Mutating an antibody Fv against a DUF4258 domain-containing protein

The target was a DUF4258 domain-containing protein from Eubacteriales, and the binder was an antibody Fv. Nothing here was measured in an experiment: all structures and binding effects are computational predictions.

Target sequence: MNTDPQTENSMEEDKEAKPEIAVTDHAYMRIKKRMGLSREAAVRMAEKAFDGGISHSETSGRLAKYIARKSLEYKKSGTRIVIYGEMVYCFCGARSTGRGGPSGILVTVWYIPNNLKKNVLGLQKRKSSNLNRIS

Starting design: VH: QVQLVQSGAEVRKPGASVKVSCKASGDIFSFLGLSWVRQAPGQGLEWMGGIFPLYDIINYAQAFQGRVTITANESTSTAYMELSSLRSEDTAIYYCARFPRPPNPASYWGAGTLVTVSS VL: DIQMTQSPSTLSASIGDRVTITCRASEGIDDELAWYQQKPGKAPKLLIYKASTLESGAPSRFSGSGSGTDFTLTISSLQPDDFATYYCQQLYDESSTFGGGTKLEIK

Modelled complex:
């Protein structure tokens, strides 16, 4: 089950399509320079991260402190920081507007610091295993 | 400190298929974008395609579209490349690799898998 | 796919020579270019990334320059260990194409 607060309401609207995720030009350019991906692929990447990424509440210790510090650096109402793969994703949402806009907007990405990669790998493996068992 | 360990040499007849594996050892398979590169005897390097397993993103070189299939199994940290309708010109060493992309220039290459196609 | 044209295909040189190898992209790739050295029976080894940044552990006699479409690898004073084949690779888009290679031979 998707636990993202921005997409929680979509389960009550049986006819609605999946939540739409937009990618800013800035975020796209960072993905292209890091991975060489097209914009279409970058949108898919953002969708995967939005749906299945590690949220701050799922972290502890050094990783949780890192996420807290980054949240302050990108402080905006509605900012959500998510970890997925080698990258950290910074989303903002259109949750104060009607249903005419996207469910989330990827505003930037960056690589996880090397000293935190093991923490992230462990969490991702556990999260992947738990999601597979539930589904 | 990633190593890419490839499956052993293969011999095939024309018209057959071959599937080569690439296992990432170490902690970072789910982070890897992995590519397949081949090199025929005495020839240059030829990019065949690549995969980002976590994102289900797969790209193929135009020359191999329709003949190559790249897949991955995250639970075993293993990527695969399958080449179908083999010809003698497909005799080559097949490498799996991760390329140096900013800001982290990590570059990893497997040792290669020799595939020989002969009648 | 972005085409990478590498020249010369073969280069003969003597120890101590200054050697220059060029690579041209069919469209602008900013600085997203890597140079590799390959010796017989071995996988390619990264020398330079981002057009001009020397890989950790690569000899300082190697340097790279260029941006946009035209790129150069330079060896300032050729050593015996430098006789190998060299490849450029663009990393600007998903196709990740290689140049055709330059075999550097002893004269």
């Amino acid at each position: 089950m998707n636990t993202d607060p921005q997409t929680e309401n979509s389960m009550e609207e049986d006819k609605e399509a999946k939540p739409e995720i937009a990618v800013t030009d800035h975020a796209y350019m960072r993905i292209k320079k890091r991975m060489g991906l097209s914009r279409e692929a970058a949108v898919r990447m953002a969708e995967k991260a939005f749906d299945g990424g590690i949220s701050h509440s799922e972290t502890s210790g050094r990783l949780a402190k890192y996420i807290a510090r980054k949240s302050l650096e990108y402080k905006k109402s509605g900012t959500r920081i998510v970890i997925y793969g080698e990258m950290v994703y910074c989303f903002c949402g259109a949750r104060s507007t009607g249903r005419g806009g996207p469910s989330g907007i990827l505003v930037t990405v960056w690589y996880i610091p090397n000293n935190l990669k093991k923490n992230v790998l462990g969490l991702q493996k556990r999260k992947s295993s738990n999601l597979n068992r539930i589904s | 400190q990633v190593q890419l360990v490839q499956s052993g040499a293969e011999v095939r007849k024309p018209g057959a298929s071959v599937k080569v594996s690439c296992k990432a050892s170490g902690d970072i398979f789910s982070f890897l974008g992995l590519s397949w590169v081949r090199q025929a005897p005495g020839q240059g390097l030829e990019w065949m395609g690549g995969i980002f397993p976590l994102y289900d993103i797969i790209n193929y070189a135009q020359a191999f579209q329709g003949r190559v299939t790249i897949t991955a199994n995250e639970s075993t940290s293993t990527a695969y490349m399958e080449l179908s309708s083999l010809r003698s010109e497909d005799t080559a060493i097949y490498y799996c690799a991760r390329f140096p992309r900013p800001p982290n220039p990590a570059s990893y290459w497997g040792a290669g898998t020799l595939v020989t196609v002969s009648s | 796919d972005i085409q990478m044209t590498q020249s010369p295909s073969t280069l003969s040189a003597s120890i101590g020579d200054r050697v220059t190898i060029t690579c041209r992209a069919s469209e602008g790739i900013d600085d997203e270019l890597a140079w590799y050295q390959q010796k017989p029976g071995k996988a390619p080894k990264l020398l330079i990334y981002k057009a001009s940044t020397l890989e950790s552990g690569a000899p300082s006699r190697f340097s790279g320059s260029g941006s946009g479409t035209d790129f150069t690898l330079t060896i300032s004073s050729l050593q015996p260990d430098d006789f190998a084949t060299y490849y450029c690779q663009q990393l600007y888009d998903e196709s990740s194409t290689f140049g055709g290679g330059t075999k550097l031979e002893i004269k």

Residues are numbered sequentially along each chain, without an antibody numbering scheme.

The starting design sat mainly on its heavy-chain loops. In CDR-H2, Phe52, Tyr55 and Ile57 covered a largely nonpolar patch formed by target Met35, Leu37, Ala41, Met45 and Tyr84. Heavy-chain Leu54 lay against target Tyr84 and Gly85, and heavy-chain Asp56 paired with target Lys48. In CDR-H1, Phe31 reached from target Gly85 and Glu86 to the helix carrying Leu121, while CDR-H3 rested on target Arg34, Met35 and Tyr111. The light chain met the target between Lys32 and Ser38. Each variant was compared with the template, meaning the best design up to that point.

1. Against the target, the heavy-chain Leu54Tyr variant was predicted to perform worse than the template. Like leucine, the tyrosine packed on target Tyr84 and Gly85 and made a backbone hydrogen bond to Tyr84, so the larger ring found no new partner. Elsewhere, contacts with target Val120 and Leu121 were rearranged, and light-chain Asp30 lost its salt bridge to target Lys33. The ring may have fitted only by shifting the binder.

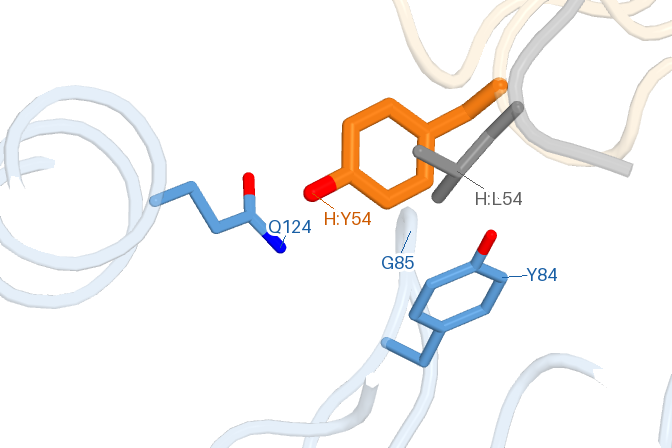
Heavy-chain Leu54Tyr is shown with target Tyr84, Gly85 and Gln124, with the old side chain gray, the new one orange and target residues blue. Each close-up shows one of several predicted models, with close polar atoms joined by dashes; the text counts only contacts that most of the models share.

2. The predicted effect of light-chain Asp93Ile was to reduce binding. This CDR-L3 aspartate had only grazed target Lys32 and Gly36, and isoleucine grazed Gly36 alone. Farther away, heavy-chain Arg101 and Pro103 came off target Arg34, and heavy-chain Phe31 came off target Val120. Those losses may have mattered more than the faint local contact.

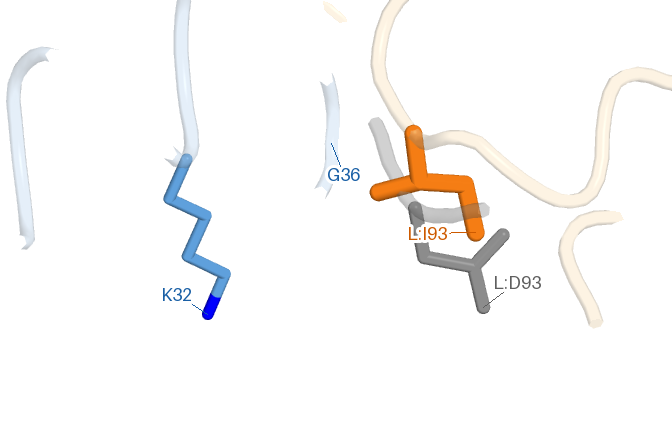
Light-chain Asp93Ile is shown with target Lys32 and Gly36.

3. In the model, the heavy-chain Gly33Gln variant outperformed the template. Glycine at this CDR-H1 position had made no stable contact, whereas glutamine reached across and hydrogen-bonded to the backbone of target Met35. Some packing on target Leu37, Val120 and Leu121 was lost, but the new bond apparently outweighed it. An exposed backbone group is a useful partner for a long, neutral, polar side chain. This variant became the template.

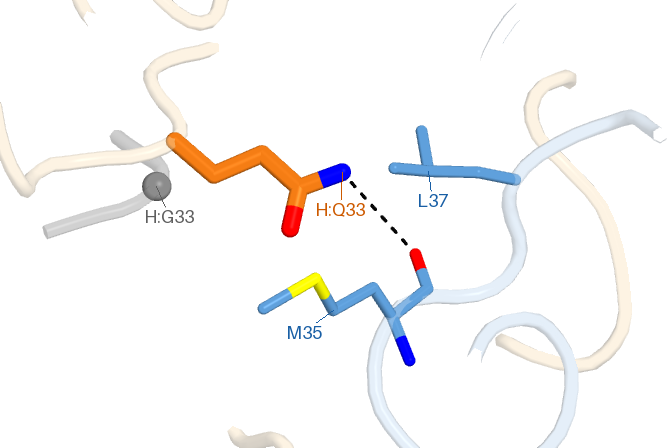
Heavy-chain Gly33Gln is shown with target Met35 and Leu37.

4. In this binder, heavy-chain Asn104Ser was not predicted to alter binding. Neither residue held a lasting contact from this CDR-H3 position, so exchanging one small polar side chain for another had little to disturb. Heavy-chain Asp27 picked up packing on target Lys125, with no evident benefit. The template kept Asn104.

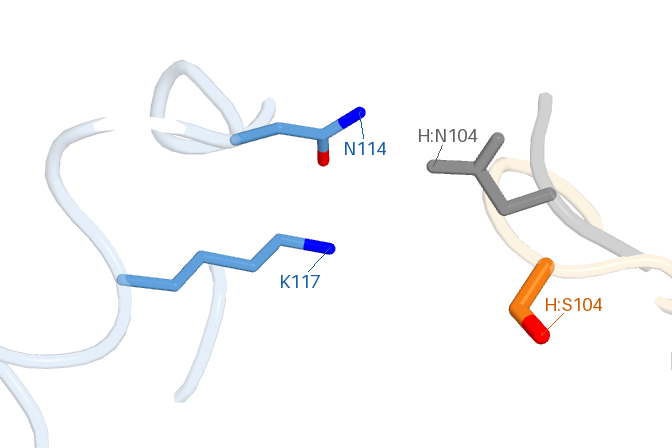
Heavy-chain Asn104Ser is shown with target Asn114 and Lys117.

5. Light-chain Asp93Ile, now made on the template containing heavy-chain Gln33, was predicted to perform on par with it. Both side chains merely brushed target Lys32 and Gly36. Light-chain Glu94 loosened its hold on target Ser38, heavy-chain Pro102 lost a hydrogen bond to target Tyr111, and heavy-chain Asp27 approached the like-charged target Glu86, all without a clear penalty. The effect of a mutation can evidently depend on its background, though isoleucine helped in neither. Aspartate stayed.

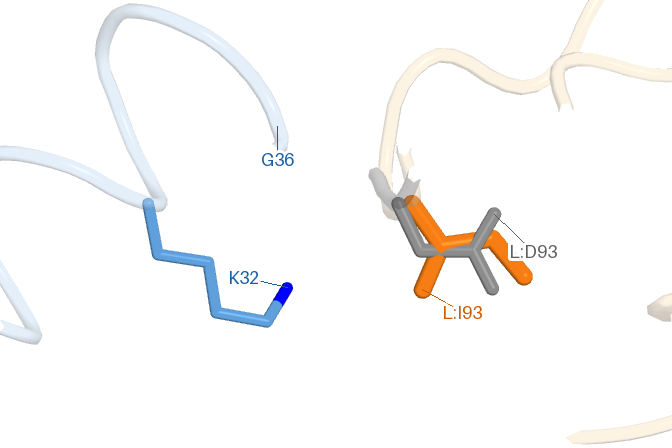
Light-chain Asp93Ile is shown with target Lys32 and Gly36.

6. What heavy-chain Asp56Thr did to computed binding was essentially nothing. The aspartate had formed a salt bridge with target Lys48 and a backbone hydrogen bond to target Arg44, while threonine only skimmed both. The hydrogen bond from light-chain Glu94 to the target Ser38 side chain also disappeared. Salt bridges open to water often contribute little, because the separated charges are already well solvated, and that may have applied here. The template was unchanged.

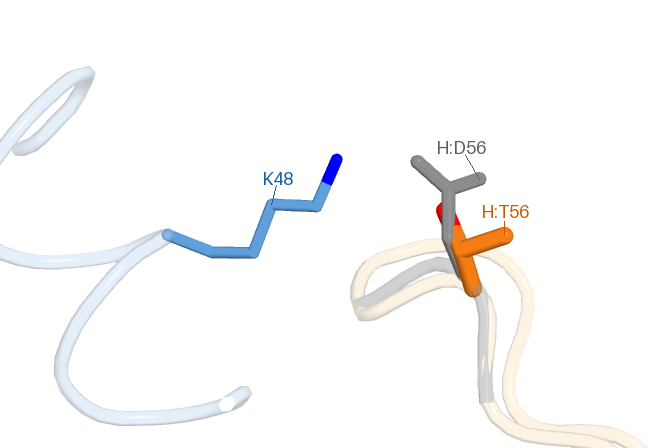
Heavy-chain Asp56Thr is shown with target Lys48.

7. The heavy-chain Ile28Leu variant's predicted binding paralleled the template's. Both isomers packed from CDR-H1 onto target Leu121. This nonpolar contact seemed indifferent to where the side chain branched, and isoleucine was retained.

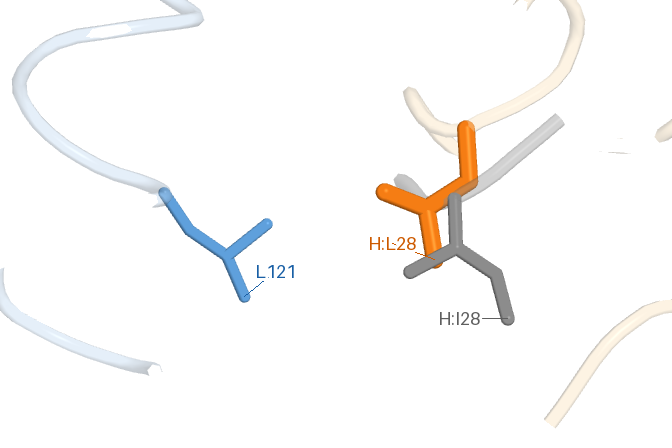
Heavy-chain Ile28Leu is shown with target Leu121.

8. Light-chain Glu94Leu reduced binding in the model. Leucine preserved the backbone hydrogen bond to target Gly36 and the packing on target Leu37. However, glutamate had also packed on target Ser38 and hydrogen-bonded to both its backbone and its side chain, which a hydrocarbon side chain cannot do. Heavy-chain Pro102 lost its bond to target Tyr111, and a new salt bridge between light-chain Asp93 and target Lys32 did not make up the difference. This end of the target loop appeared to need a polar partner.

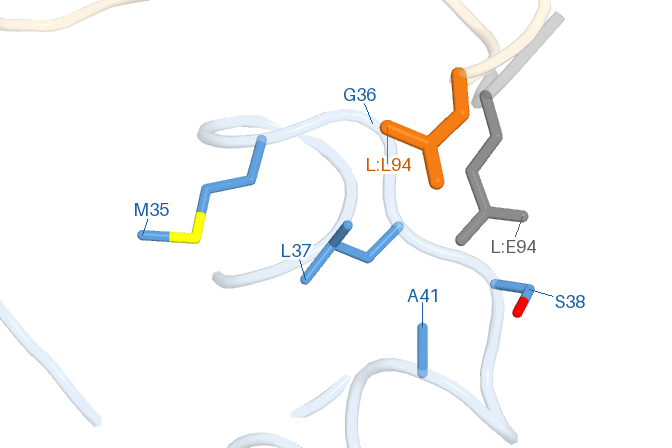
Light-chain Glu94Leu is shown with target Met35, Gly36, Leu37, Ser38 and Ala41.

9. Against the target, the heavy-chain Arg101Tyr variant was computed to perform about as well as the template. Arginine in CDR-H3 had packed on target Met35 and hydrogen-bonded to its backbone. Tyrosine gave up the bond but packed on both Met35 and target Arg34. Broader packing plausibly offset the lost polar contact, and the template kept arginine.

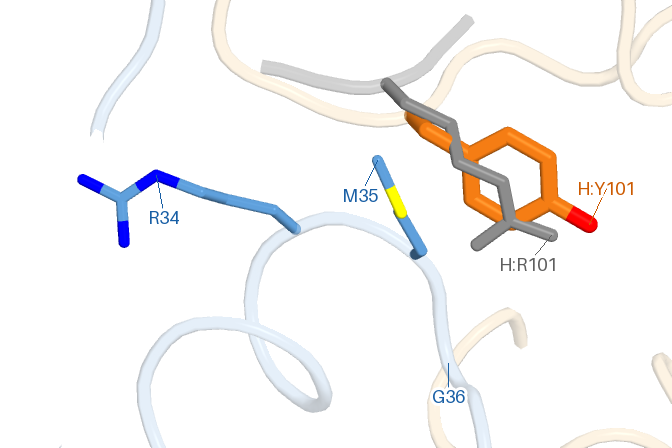
Heavy-chain Arg101Tyr is shown with target Arg34, Met35 and Gly36.

10. The predicted effect of heavy-chain Tyr55Glu + light-chain Glu94Arg was to reduce binding sharply. In the template, the tyrosine packed on target Met45, Lys48 and Tyr84 and hydrogen-bonded to target Tyr89, while the glutamate held the Gly36 to Ser38 loop. The variant could not be placed reliably on the target, so its contacts are unknown. Two well-connected residues had changed together, and this result alone could not divide the blame.

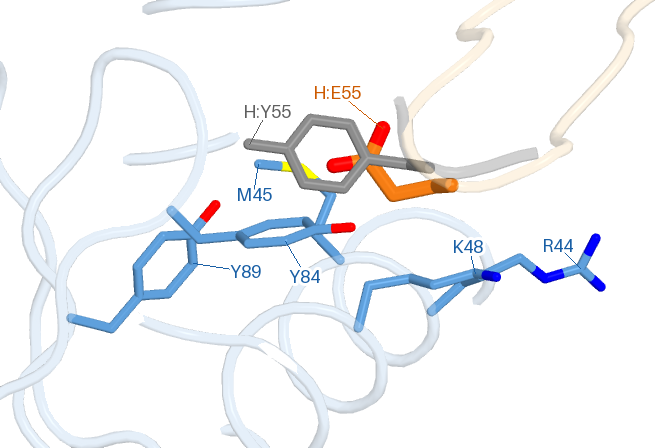
Heavy-chain Tyr55Glu is shown with target Arg44, Met45, Lys48, Tyr84 and Tyr89, with the variant laid onto the template's pose.

11. The heavy-chain Phe31Val variant's modelled binding matched the template's. Valine still packed on target Gly85 and Glu86 but no longer reached target Leu121. The ring's extra reach therefore seemed dispensable in this template, although Phe31 was kept.

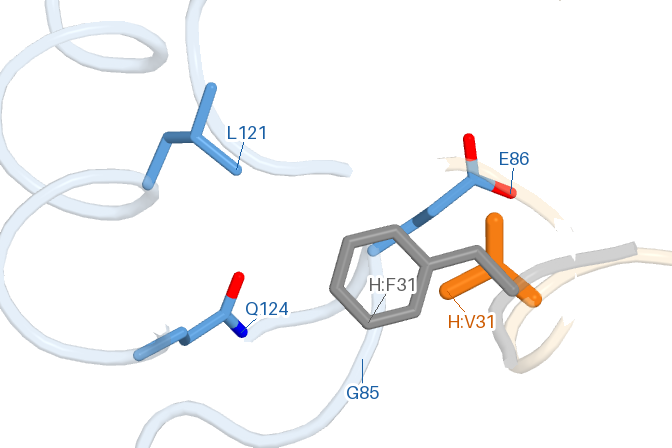
Heavy-chain Phe31Val is shown with target Gly85, Glu86, Leu121 and Gln124.

12. In this binder, heavy-chain Gln33Met + Leu54Met left predicted binding about the same. Methionine at position 33 exchanged the hydrogen bond to the target Met35 backbone for packing on target Met35 and Leu37. Methionine at position 54 kept leucine's contacts with target Tyr84 and added packing on target Gly85. Flexible nonpolar side chains seemed acceptable at these sites, although a gain at one could have hidden a loss at the other. Neither mutation was carried forward.

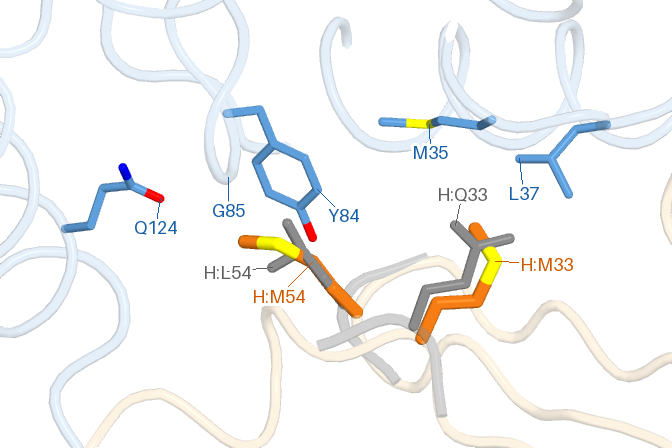
Heavy-chain Gln33Met + Leu54Met is shown with target Met35, Leu37, Tyr84, Gly85 and Gln124.

13. Against the target, the heavy-chain Tyr55Glu variant was predicted to perform far worse than the template. Glutamate lay against target Met35, Met45, Tyr84 and Gly85, without tyrosine's hydrogen bond to target Tyr89 or its packing on target Lys48. Neighboring contacts shifted too: heavy-chain Gln33 lost its bond to target Met35, and heavy-chain Leu54 moved its packing from target Tyr84 to Gly85. Putting an unpaired charge into this largely nonpolar patch was probably costly. This mutation alone could account for a large loss in variant 10, leaving the effect of light-chain Glu94Arg unresolved.

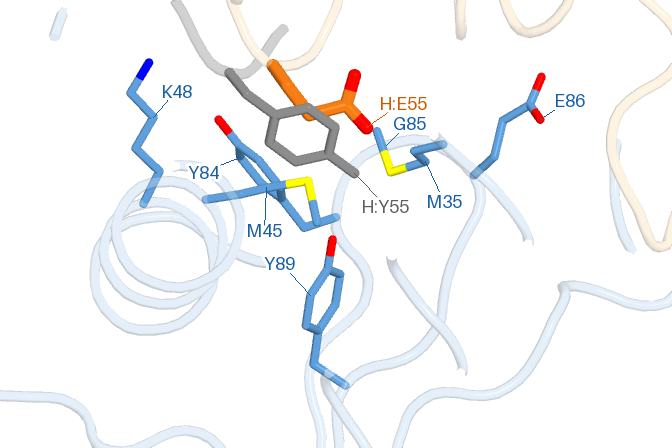
Heavy-chain Tyr55Glu is shown with target Met35, Met45, Lys48, Tyr84, Gly85, Glu86 and Tyr89.

14. What heavy-chain Leu54Gln did to predicted binding was to weaken it greatly. Glutamine kept both the backbone hydrogen bond and the packing on target Tyr84. The variant even gained contacts, including a salt bridge between heavy-chain Arg98 and target Glu86, so the contacts did not explain the drop. One possibility is that the polar amide shed water without finding a partner. Taken with the tyrosine and methionine variants, this suggested a preference for a nonpolar, nonaromatic side chain at position 54.

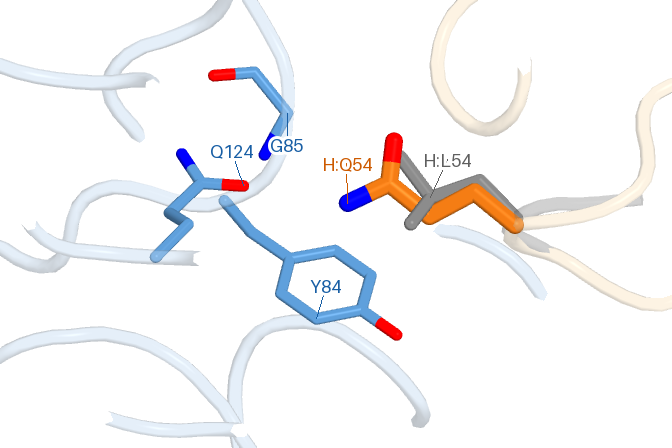
Heavy-chain Leu54Gln is shown with target Tyr84, Gly85 and Gln124.

15. In the model, the heavy-chain Asp27Asn + Ile57Ser variant underperformed the template. Aspartate had held no regular contact, and asparagine only just reached target Glu86. Isoleucine had packed on target Leu37 and Ala41, whereas the small, polar serine only brushed these and target Arg44. Hydrogen bonds to target Tyr111 and Ser38 were also lost, and heavy-chain Phe31 left target Leu121. Poorer nonpolar coverage at position 57 was a plausible cause, but neither mutation was tested alone.

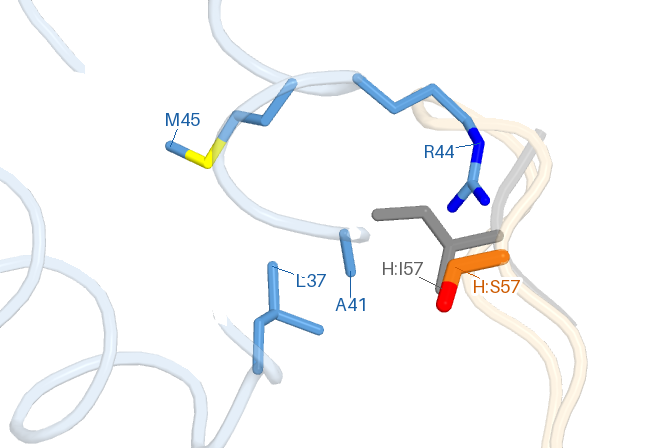
Heavy-chain Ile57Ser is shown with target Leu37, Ala41, Arg44 and Met45.

16. Heavy-chain Pro102Gly boosted predicted binding. Proline's backbone had hydrogen-bonded to target Tyr111, while glycine instead bonded backbone to backbone with target Arg34. Proline restricts the shape of a loop and has no amide hydrogen to donate. Glycine lifts both limits, which probably let CDR-H3 settle more favorably against the target helix. This variant became the template.

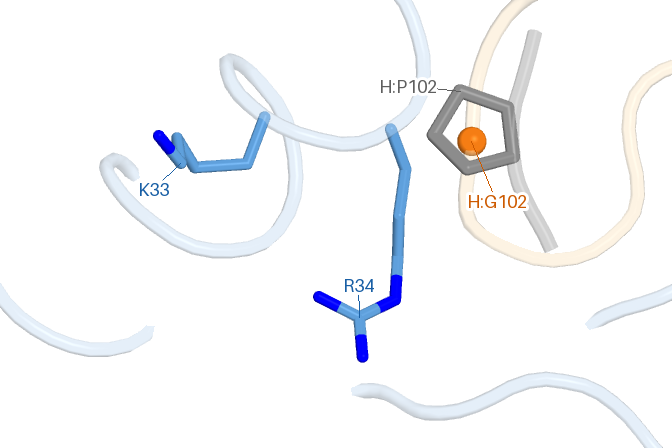
Heavy-chain Pro102Gly is shown with target Lys33 and Arg34.

17. Against the target, the heavy-chain Leu32Phe + light-chain Glu32Leu variant was predicted to perform better than the template. In CDR-H1, leucine had made no persistent contact, and the larger phenylalanine packed on target Glu86. In CDR-L1, a salt bridge to target Lys33 gave way to packing on the same residue. Charged side chains have hydrocarbon stems, which may explain why nonpolar partners suited them. Heavy-chain Phe52 also regained target Leu37, and heavy-chain Asn104 hydrogen-bonded to target Asn114. Both mutations were carried forward, though neither could be credited separately.

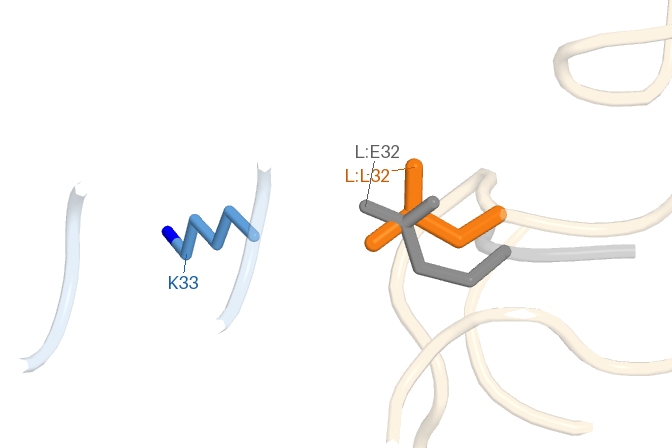
Light-chain Glu32Leu is shown with target Lys33.

The best design overall combined heavy-chain Leu32Phe + Gly33Gln + Pro102Gly with light-chain Glu32Leu. It was predicted to bind far better than the starting design, and its interface was modelled with confidence.

Final design: VH: QVQLVQSGAEVRKPGASVKVSCKASGDIFSFFQLSWVRQAPGQGLEWMGGIFPLYDIINYAQAFQGRVTITANESTSTAYMELSSLRSEDTAIYYCARFPRGPNPASYWGAGTLVTVSS VL: DIQMTQSPSTLSASIGDRVTITCRASEGIDDLLAWYQQKPGKAPKLLIYKASTLESGAPSRFSGSGSGTDFTLTISSLQPDDFATYYCQQLYDESSTFGGGTKLEIK

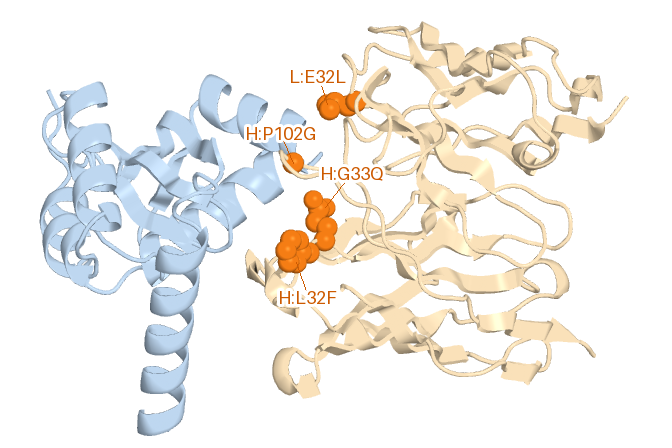
The whole final complex is shown with the target pale blue, the binder pale orange and the side chains that differ from the start as orange spheres.

For this target, the predictions favor a mostly nonpolar core supplied by CDR-H2. Heavy-chain position 55 suits tyrosine, which covers target Met45 and Tyr84 while bonding to Tyr89. Heavy-chain position 54 suits leucine, or possibly methionine, and position 57 probably needs nonpolar bulk near target Ala41.

Around that core, the predictions favor partners for the target stretch from Arg34 to Ser38: glutamine at heavy-chain 33 to reach the Met35 backbone, glycine at heavy-chain 102 beside Arg34, and glutamate at light-chain 94 to hold Ser38. Phenylalanine at heavy-chain 32 and leucine at light-chain 32 are favored as a pair. Heavy-chain positions 28, 31, 56, 101 and 104 tolerated the substitutions tried, and the salt bridges to target Lys33 and Lys48 appeared expendable. The changes the predictions most strongly disfavor are a negative charge at heavy-chain 55 and a polar amide at heavy-chain 54, followed by tyrosine at heavy-chain 54 and a nonpolar replacement for light-chain Glu94.